This site on a bacterial JAB domain-containing protein poses a mixed chemical problem. Its helices and loops set acidic and basic side chains among aromatic and aliphatic ones, so a binder must cover nonpolar surface while leaving charged groups either paired or in contact with water.

Target sequence: MNFRIDSDGLLKISEKALSVLQQYRQVGSRDKEAGGVLLGRYIQSSRDIVVDLVTHPMKHDIRKRYFFKKCREDHQNIVQTLWEESDGTCNYLGEWHSHPETFPSPSSHDIKEWKKVIEHTICDSDKLFFIIVGTKSIDVWVGCRTSLEIKKMIRC

Starting minibinder, 67 residues long: MSRMEEAERAVERLVEENIEEALRSPEARRRVWREIKRLAEEYGADAREVWRSMKDQFEGVLGARIY

A model of the two together, with the target as the first chain:
């Protein structure tokens, strides 16, 4: 599943990552909101970015029908572990969460939280990616860390 | 002093000496991580255990610090 960043490259969601995202679609009326972080690679020969995997909801995450709050420390430990094991090639790329709607748009709360993420994260990239998983859709937004602008990406 | 404690002190000094470059260069961060592994091996310590003992001090220096 590919999304255009700009004229320079693609964000590519791997089949492994996509499989986990699809697992957490809120198709049942009692399914709780899920979320996690995105991890993957900057491709050396292009401007492409690959989401190799995503974290699952973890034990200390807060999950409700319309609310998800990750336990930062638990997900941070995974980010750091994979960075170390990959000798610095597996990077934090952003975050994902589910919505119970078919084709969700981000709420004002989502936008405010994403701005906090792009503002306060310490990482190399000037861009972070945010995935919303609807019951029949997966859409991606990109945030610029310097401008705090958030734009919906075009699937291609 | 234990091998772990000796490795921790040596690694702390290495990171402090390289922290400005590490904060601004992905390549420098990878280089510092390789040196941490080498240094921990010299003391007979596990590099990841040594590095993780310092997370309160250096979180975000070598990898991302998420919000």
């Amino acid at each position: 599943m590919n999304f255009r960043i700009d004229s320079d490259g693609l964000l590519k969601i791997s089949e492994k990552a996509l499989s986990v995202l699809q697992q957490y679609r809120q198709v049942g009326s009692r399914d709780k909101e899920a979320g996690g972080v995105l991890l993957g690679r900057y491709i050396q020969s292009s401007r492409d970015i690959v989401v190799d995997l995503v974290t699952h909801p973890m034990k200390h995450d807060i999950r409700k029908r319309y609310f998800f709050k990750k336990c930062r420390e638990d997900h941070q430990n995974i980010v750091q572990t994979l960075w170390e094991e990959s000798d610095g090639t597996c990077n934090y790329l952003g975050e994902w969460h589910s919505h119970p709607e078919t084709f969700p748009s981000p709420s004002s709360h989502d936008i405010k939280e994403w701005k906090k993420v792009i503002e306060h994260t310490i990482c190399d990239s000037d861009k972070l990616f945010f995935i919303i998983v609807g019951t029949k859709s997966i859409d991606v937004w990109v945030g610029c860390r310097t401008s705090l602008e958030i734009k919906k990406m075009i699937r291609c | 002093m234990s091998r772990m404690e000796e490795a921790e002190r040596a690694v702390e000094r290495l990171v402090e000496e390289n922290i400005e470059e590490a904060l601004r260069s992905p390549e420098a961060r990878r280089r510092v991580w390789r040196e941490i592994k080498r240094l921990a091996e010299e003391y007979g310590a596990d590099a990841r255990e040594v590095w993780r003992s310092m997370k309160d001090q250096f979180e975000g220096v070598l990898g991302a610090r998420i919000y």

Every structure and every effect on binding described here is computed rather than measured. Each variant is made from, and compared with, the best design so far, called the incumbent. All edits are to the binder.

## Variant 1: E59M

Binder loop residue E59 forms a salt bridge with target R72 and rests against Q76. Is E59M predicted to make this a weaker binder?

Result: Yes, a weaker one in the prediction, so E59 stays. Methionine finds no lasting partner, and the backbone of binder I66 also loses its hydrogen bond to target R72. The carboxylate may both pair with that arginine and hold it in position.

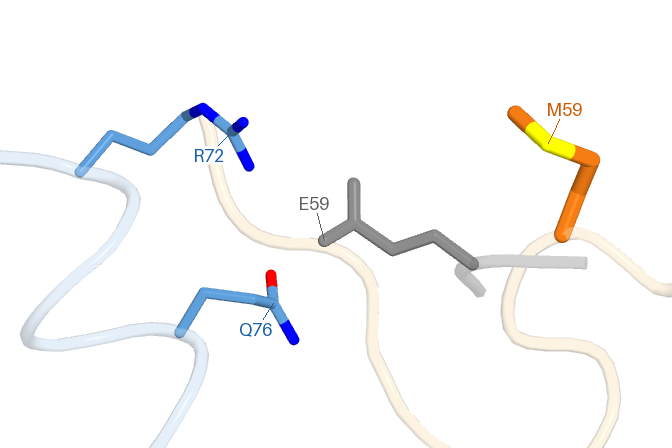
E59M beside target R72 and Q76, with the old side chain gray, the new one orange and target residues blue. Throughout, dashed lines are the polar contacts of just the one model drawn; the text goes by what most predictions agree on, which may be fewer bonds.

## Variant 2: R65H

Binder loop residue R65 lies against target I122, their backbones sharing a hydrogen bond, and sits near the like charge of target R72. Can you say whether R65H raises predicted binding?

Result: It doesn't; predicted binding falls, and R65 stays. Histidine keeps both I122 contacts and removes the close pairing of like charges, while binder E59 slips off target Q76. These small shifts do not clearly explain the loss.

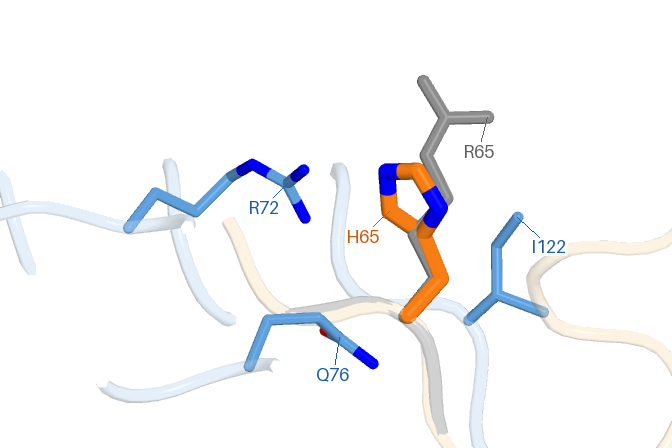
R65H with target R72, Q76 and I122.

## Variant 3: Y67F

The binder's C-terminal Y67 lies across target K116, V117 and H120, and its backbone hydrogen-bonds to K70. How does Y67F change predicted affinity?

Result: It probably leaves computed affinity unchanged, and the incumbent stands. Phenylalanine makes the same contacts, which suggests that the ring does the work and the hydroxyl adds little.

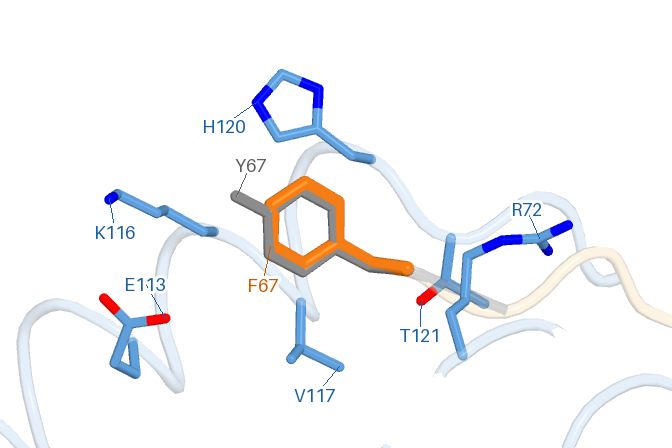
Y67F among target residues including K116, V117 and H120.

## Variant 4: R30E

R30, in the binder's second helix, leans on target loop residues D87 and G88. Would you expect R30E to weaken binding?

Result: Yes, predicted binding is far weaker, and the edit is dropped. The variant cannot be placed reliably on the target, so its contacts are unknown. A plausible cause is that a negative charge replaces a positive one beside acidic D87.

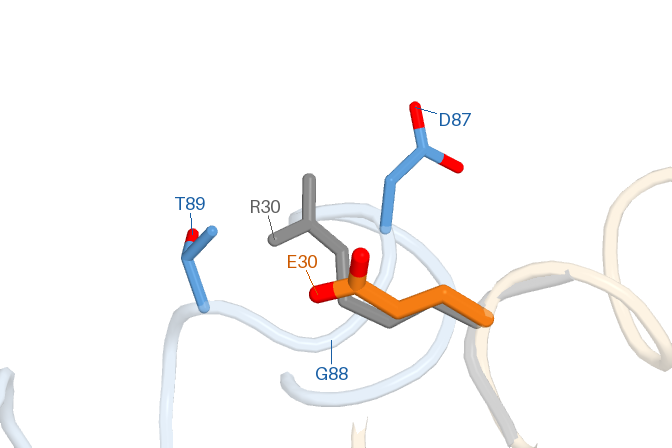
R30E laid onto the incumbent's pose, with target D87, G88 and T89.

## Variant 5: R52S

In the binder's third helix, R52 hydrogen-bonds to target T81 and forms a salt bridge with E84. Does R52S raise modelled binding?

Result: It doesn't; modelled binding is about flat, and R52 is retained. Serine makes no persistent contact, but binder K55 now touches target Q80 and pairs with E84. That neighboring lysine may make up for the missing arginine.

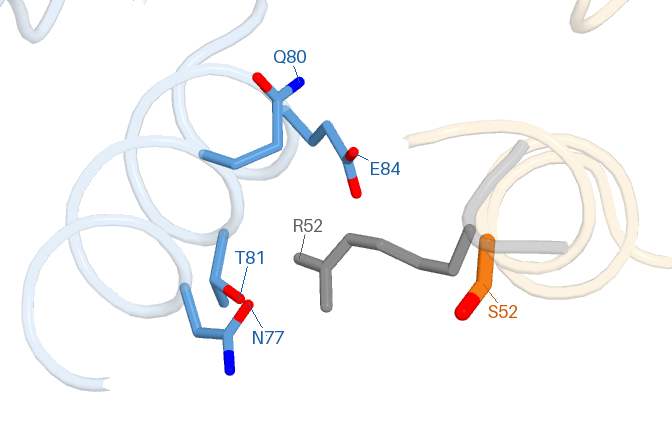
R52S with target N77, Q80, T81 and E84.

## Variant 6: L62D

Binder loop residue L62 rests on target W83 and hydrogen-bonds to it through the backbone. What does L62D do to computed affinity?

Result: Probably little, by the prediction, so L62 stays. Aspartate still touches W83 and hydrogen-bonds to target Q80 instead. Binder E59 loses its contacts with target R72 and Q76, while binder R65 is no longer near the like charge of R72. Gains and losses may cancel.

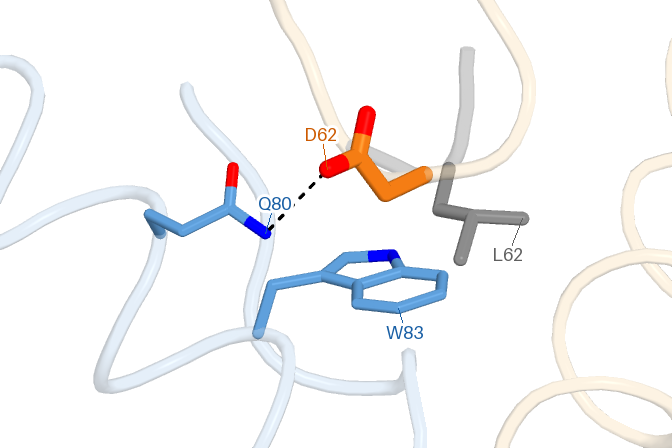
L62D with target Q80 and W83.

## Variant 7: K55L

K55, in the binder's third helix, forms a salt bridge with target E73. Is K55L predicted to give a weaker binder?

Result: Not weaker; it is predicted to be stronger, in fact, and becomes the incumbent. Leucine gives up the salt bridge and settles against target Q80, while the backbone hydrogen bond of binder L62 moves from target W83 to Q80. Exposed salt bridges compete with water, so nonpolar packing may be worth more here.

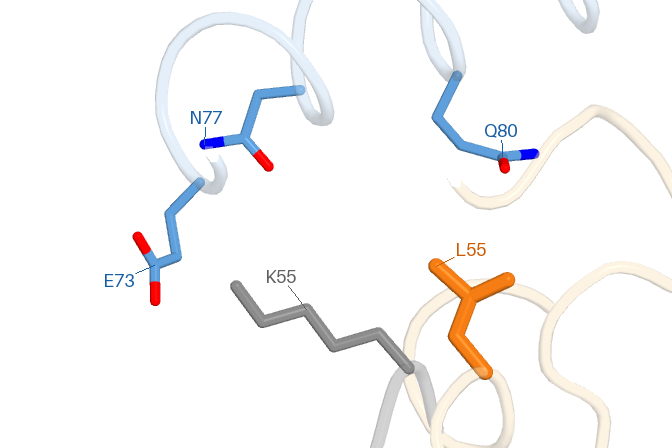
K55L with target E73, N77 and Q80.

## Variant 8: I66K

Binder loop residue I66 nestles among target K70, R72, H75, Q76, V79 and Y92, with a backbone hydrogen bond to Q76. Can you say whether I66K raises computed binding?

Result: It doesn't; computed binding drops, and I66 stays. Lysine leaves that pocket for packing and a backbone hydrogen bond with target I122. Binder L62 and Y67 lose their backbone hydrogen bonds to target Q80 and K70. A site lined partly by basic groups and partly by nonpolar ones likely suits a positive charge poorly.

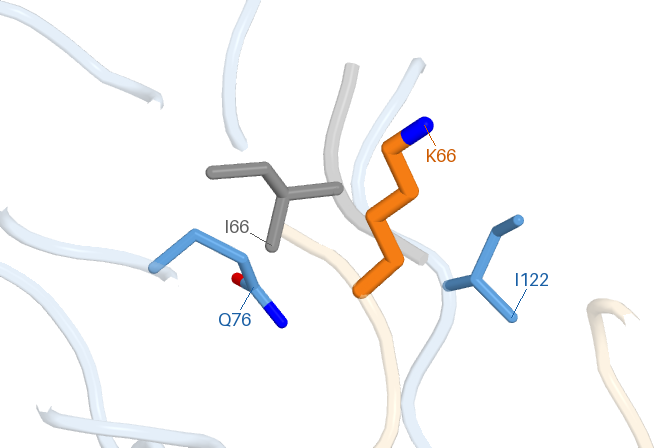
I66K with target Q76 and I122, the old binder laid onto the new pose.

## Variant 9: R29Q and A64P

R29, in the binder's second helix, touches target W83 and forms a salt bridge with D124. Binder loop residue A64 touches target Y92, and its backbone hydrogen-bonds to Q76. How do R29Q and A64P together change predicted affinity?

Result: They probably raise it, by the prediction, and both join K55L in the incumbent. Glutamine keeps W83 but loses the salt bridge. Proline keeps alanine's contacts and adds target V79 and W83. Its ring may cover this nonpolar patch while stiffening the loop, but neither edit is tested alone, so the credit belongs to the pair.

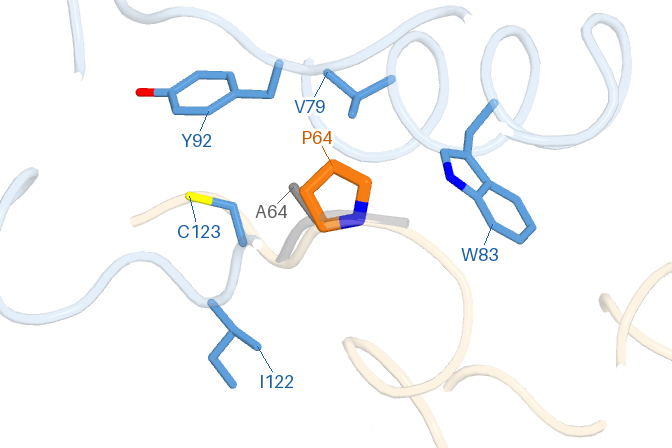
A64P with target V79, W83, Y92, I122 and C123.

## Variant 10: P26I and W33H

In the binder's second helix, P26 touches target D124, while W33 lies on target W83 and E84 and hydrogen-bonds to the E84 backbone. Would you expect P26I with W33H to weaken binding?

Result: Yes, predicted binding is much weaker, and both edits are discarded. No trustworthy binding geometry emerges. Histidine offers less surface than tryptophan, and replacing proline may reshape the start of the helix; either or both could be responsible.

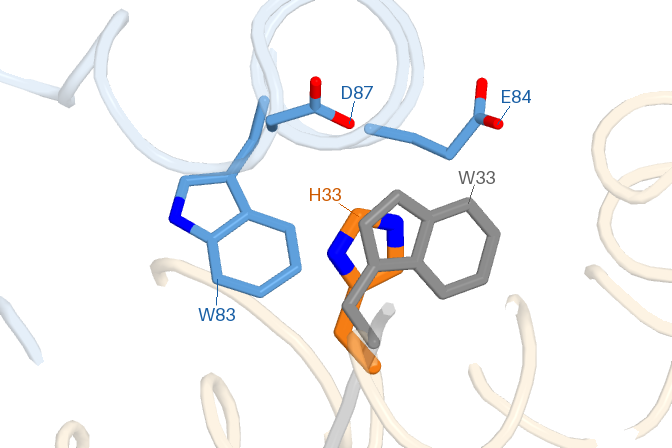
W33H with target W83, E84 and D87.

## Variant 11: R30F

Binder R30 still sits against target D87 and G88. Does R30F raise predicted binding?

Result: It doesn't; predicted binding falls sharply, and R30 stays. The binder's placement becomes uncertain. Since a neutral ring fares badly just as glutamate does, charge repulsion cannot be the whole explanation; the position may need a flexible, positive side chain.

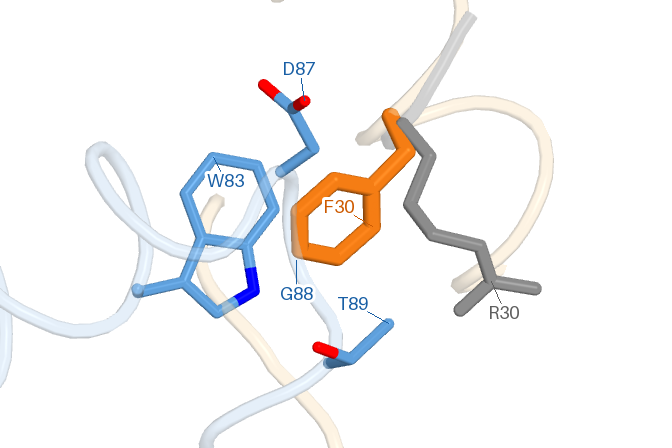
R30F laid onto the incumbent's pose, with target W83, D87, G88 and T89.

## Variant 12: Y67R

The ring of binder Y67 covers target K116, V117 and H120, with the backbone hydrogen-bonded to K70. How does Y67R change modelled affinity?

Result: It probably lowers modelled affinity, so Y67 stays. Arginine gains a salt bridge with target E113, but loses H120 and brings its charge close to K116. Binder L55 and E59 also come away from target Q80 and Q76. The new ion pair apparently cannot repay the lost aromatic packing and added repulsion.

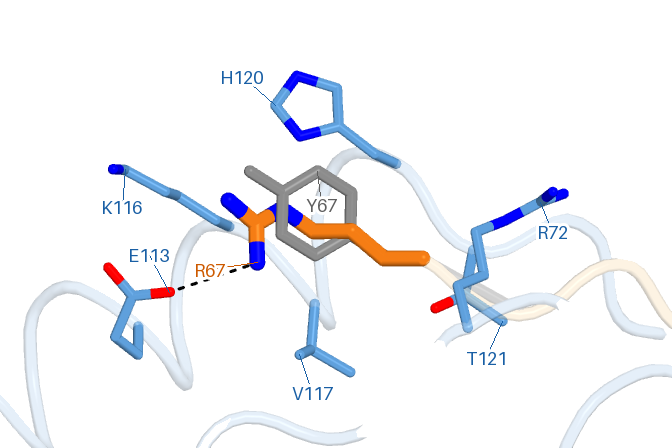
Y67R among target residues including E113, K116, V117 and H120.

## Variant 13: R30K

R30K puts lysine in place of the binder arginine that meets target D87 and G88. Is this predicted to be a weaker binder?

Result: Not weaker, just about equivalent in the prediction, and the incumbent keeps R30. Lysine touches only G88. Alongside the glutamate and phenylalanine variants, this suggests that positive charge near the acidic loop matters, even without a direct salt bridge.

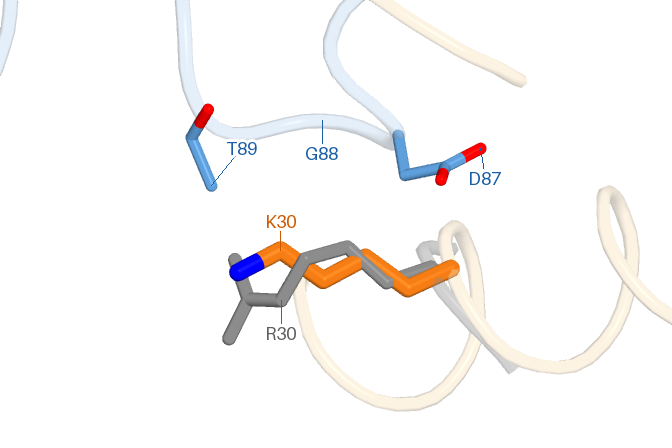
R30K with target D87, G88 and T89.

## Variant 14: Q29F and I66Y

Binder Q29 touches target W83. Binder I66 fills the pocket of target K70, R72, H75, Q76, V79 and Y92, its backbone hydrogen-bonded to R72 and Q76. Can you say whether Q29F with I66Y raises computed binding?

Result: It doesn't; computed binding is far lower, and neither edit is kept. The modelled complex is too uncertain to read. Tyrosine may be too bulky for a pocket that fits isoleucine, but its effect cannot be separated from that of Q29F.

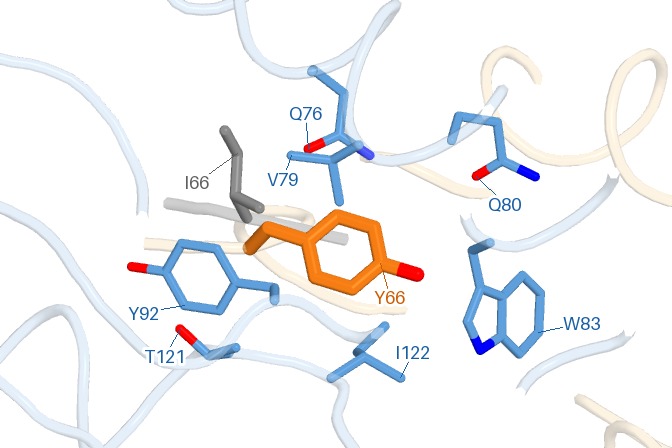
I66Y among target residues including Q76, V79, W83 and Y92.

## Variant 15: L62M

Binder L62 rests on target W83, with its backbone now hydrogen-bonded to Q80. What does L62M do to predicted affinity?

Result: It probably lowers predicted affinity a great deal, and L62 stays. Methionine keeps both interactions, so the contacts do not explain the drop, particularly as aspartate is tolerated here in an earlier incumbent.

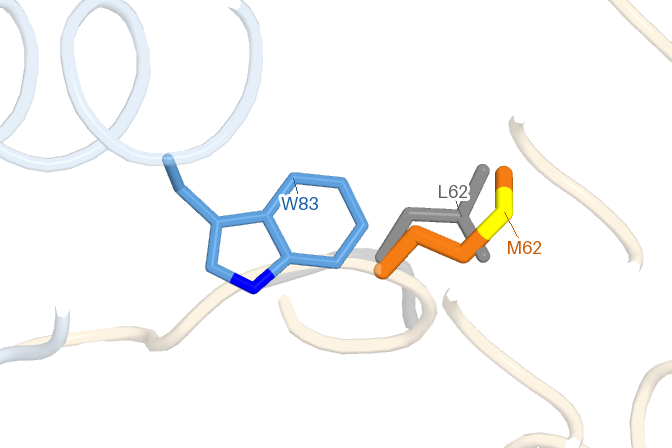
L62M beside target W83.

## Variant 16: L23R

L23, in the binder's first helix, has no consistent contact with the target. Would you expect L23R to make a weaker binder?

Result: Not weaker; it is computed to be stronger, and becomes the incumbent. Arginine makes no lasting target contact either, but binder Q29 gains a hydrogen bond to target D124. The benefit may be indirect, through a small repositioning or longer-range attraction to acidic target residues.

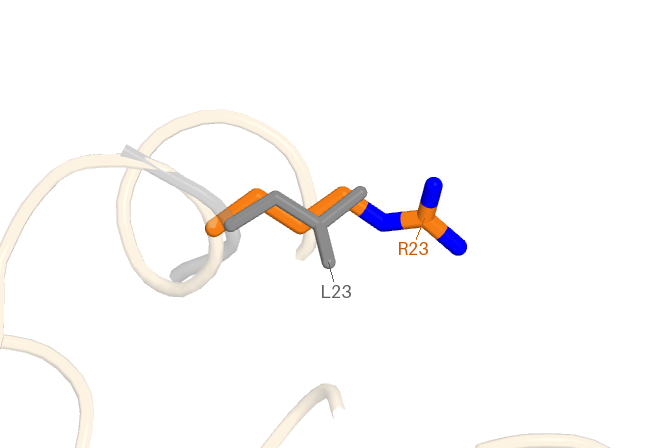
L23R, with no target residue close enough to be drawn.

## The resulting design

The best design carries L23R, R29Q, K55L and A64P. It is predicted to bind far better than the starting design, and its interface is modelled with confidence.

Final sequence: MSRMEEAERAVERLVEENIEEARRSPEAQRRVWREIKRLAEEYGADAREVWRSMLDQFEGVLGPRIY

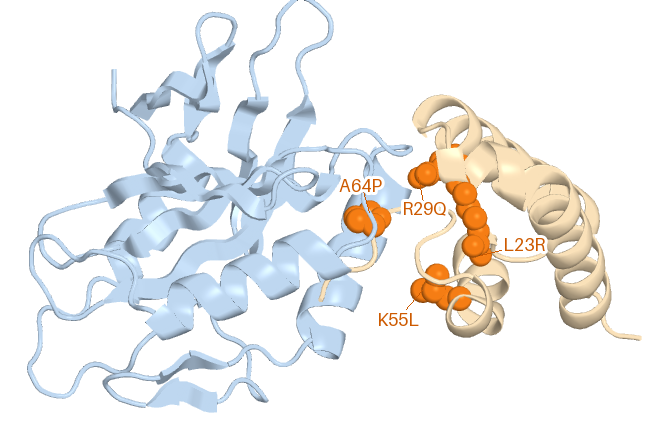
The whole final complex, with the target pale blue, the binder pale orange and side chains that differ from the start as orange spheres.

## What this target wants

The predictions favor a binder whose C-terminal loop combines backbone hydrogen bonds with closely fitted side chains. That means an acid at 59 for target R72, isoleucine at 66 for the pocket beside target V79 and Y92, and an aromatic ring at 67 against target K116, V117 and H120. Arginine is preferred to histidine at 65, and leucine or aspartate serves at 62. Proline at 64, over target V79, W83 and Y92, is favored together with glutamine at 29.

On the binder's helices, the predictions favor arginine or lysine at 30 near target D87, leucine at 55 against target Q80, and arginine at 23, outside the direct interface. Binder P26 and W33 are best retained, though they are only changed together. Binder K37 and R48 pair with target acids but go untested, while 52 tolerates serine.

The edits to avoid, by these predictions, are an acid or aromatic ring at 30, methionine at 59 or 62, a positive charge at 66 or 67, and aromatic rings at 29 and 66 together.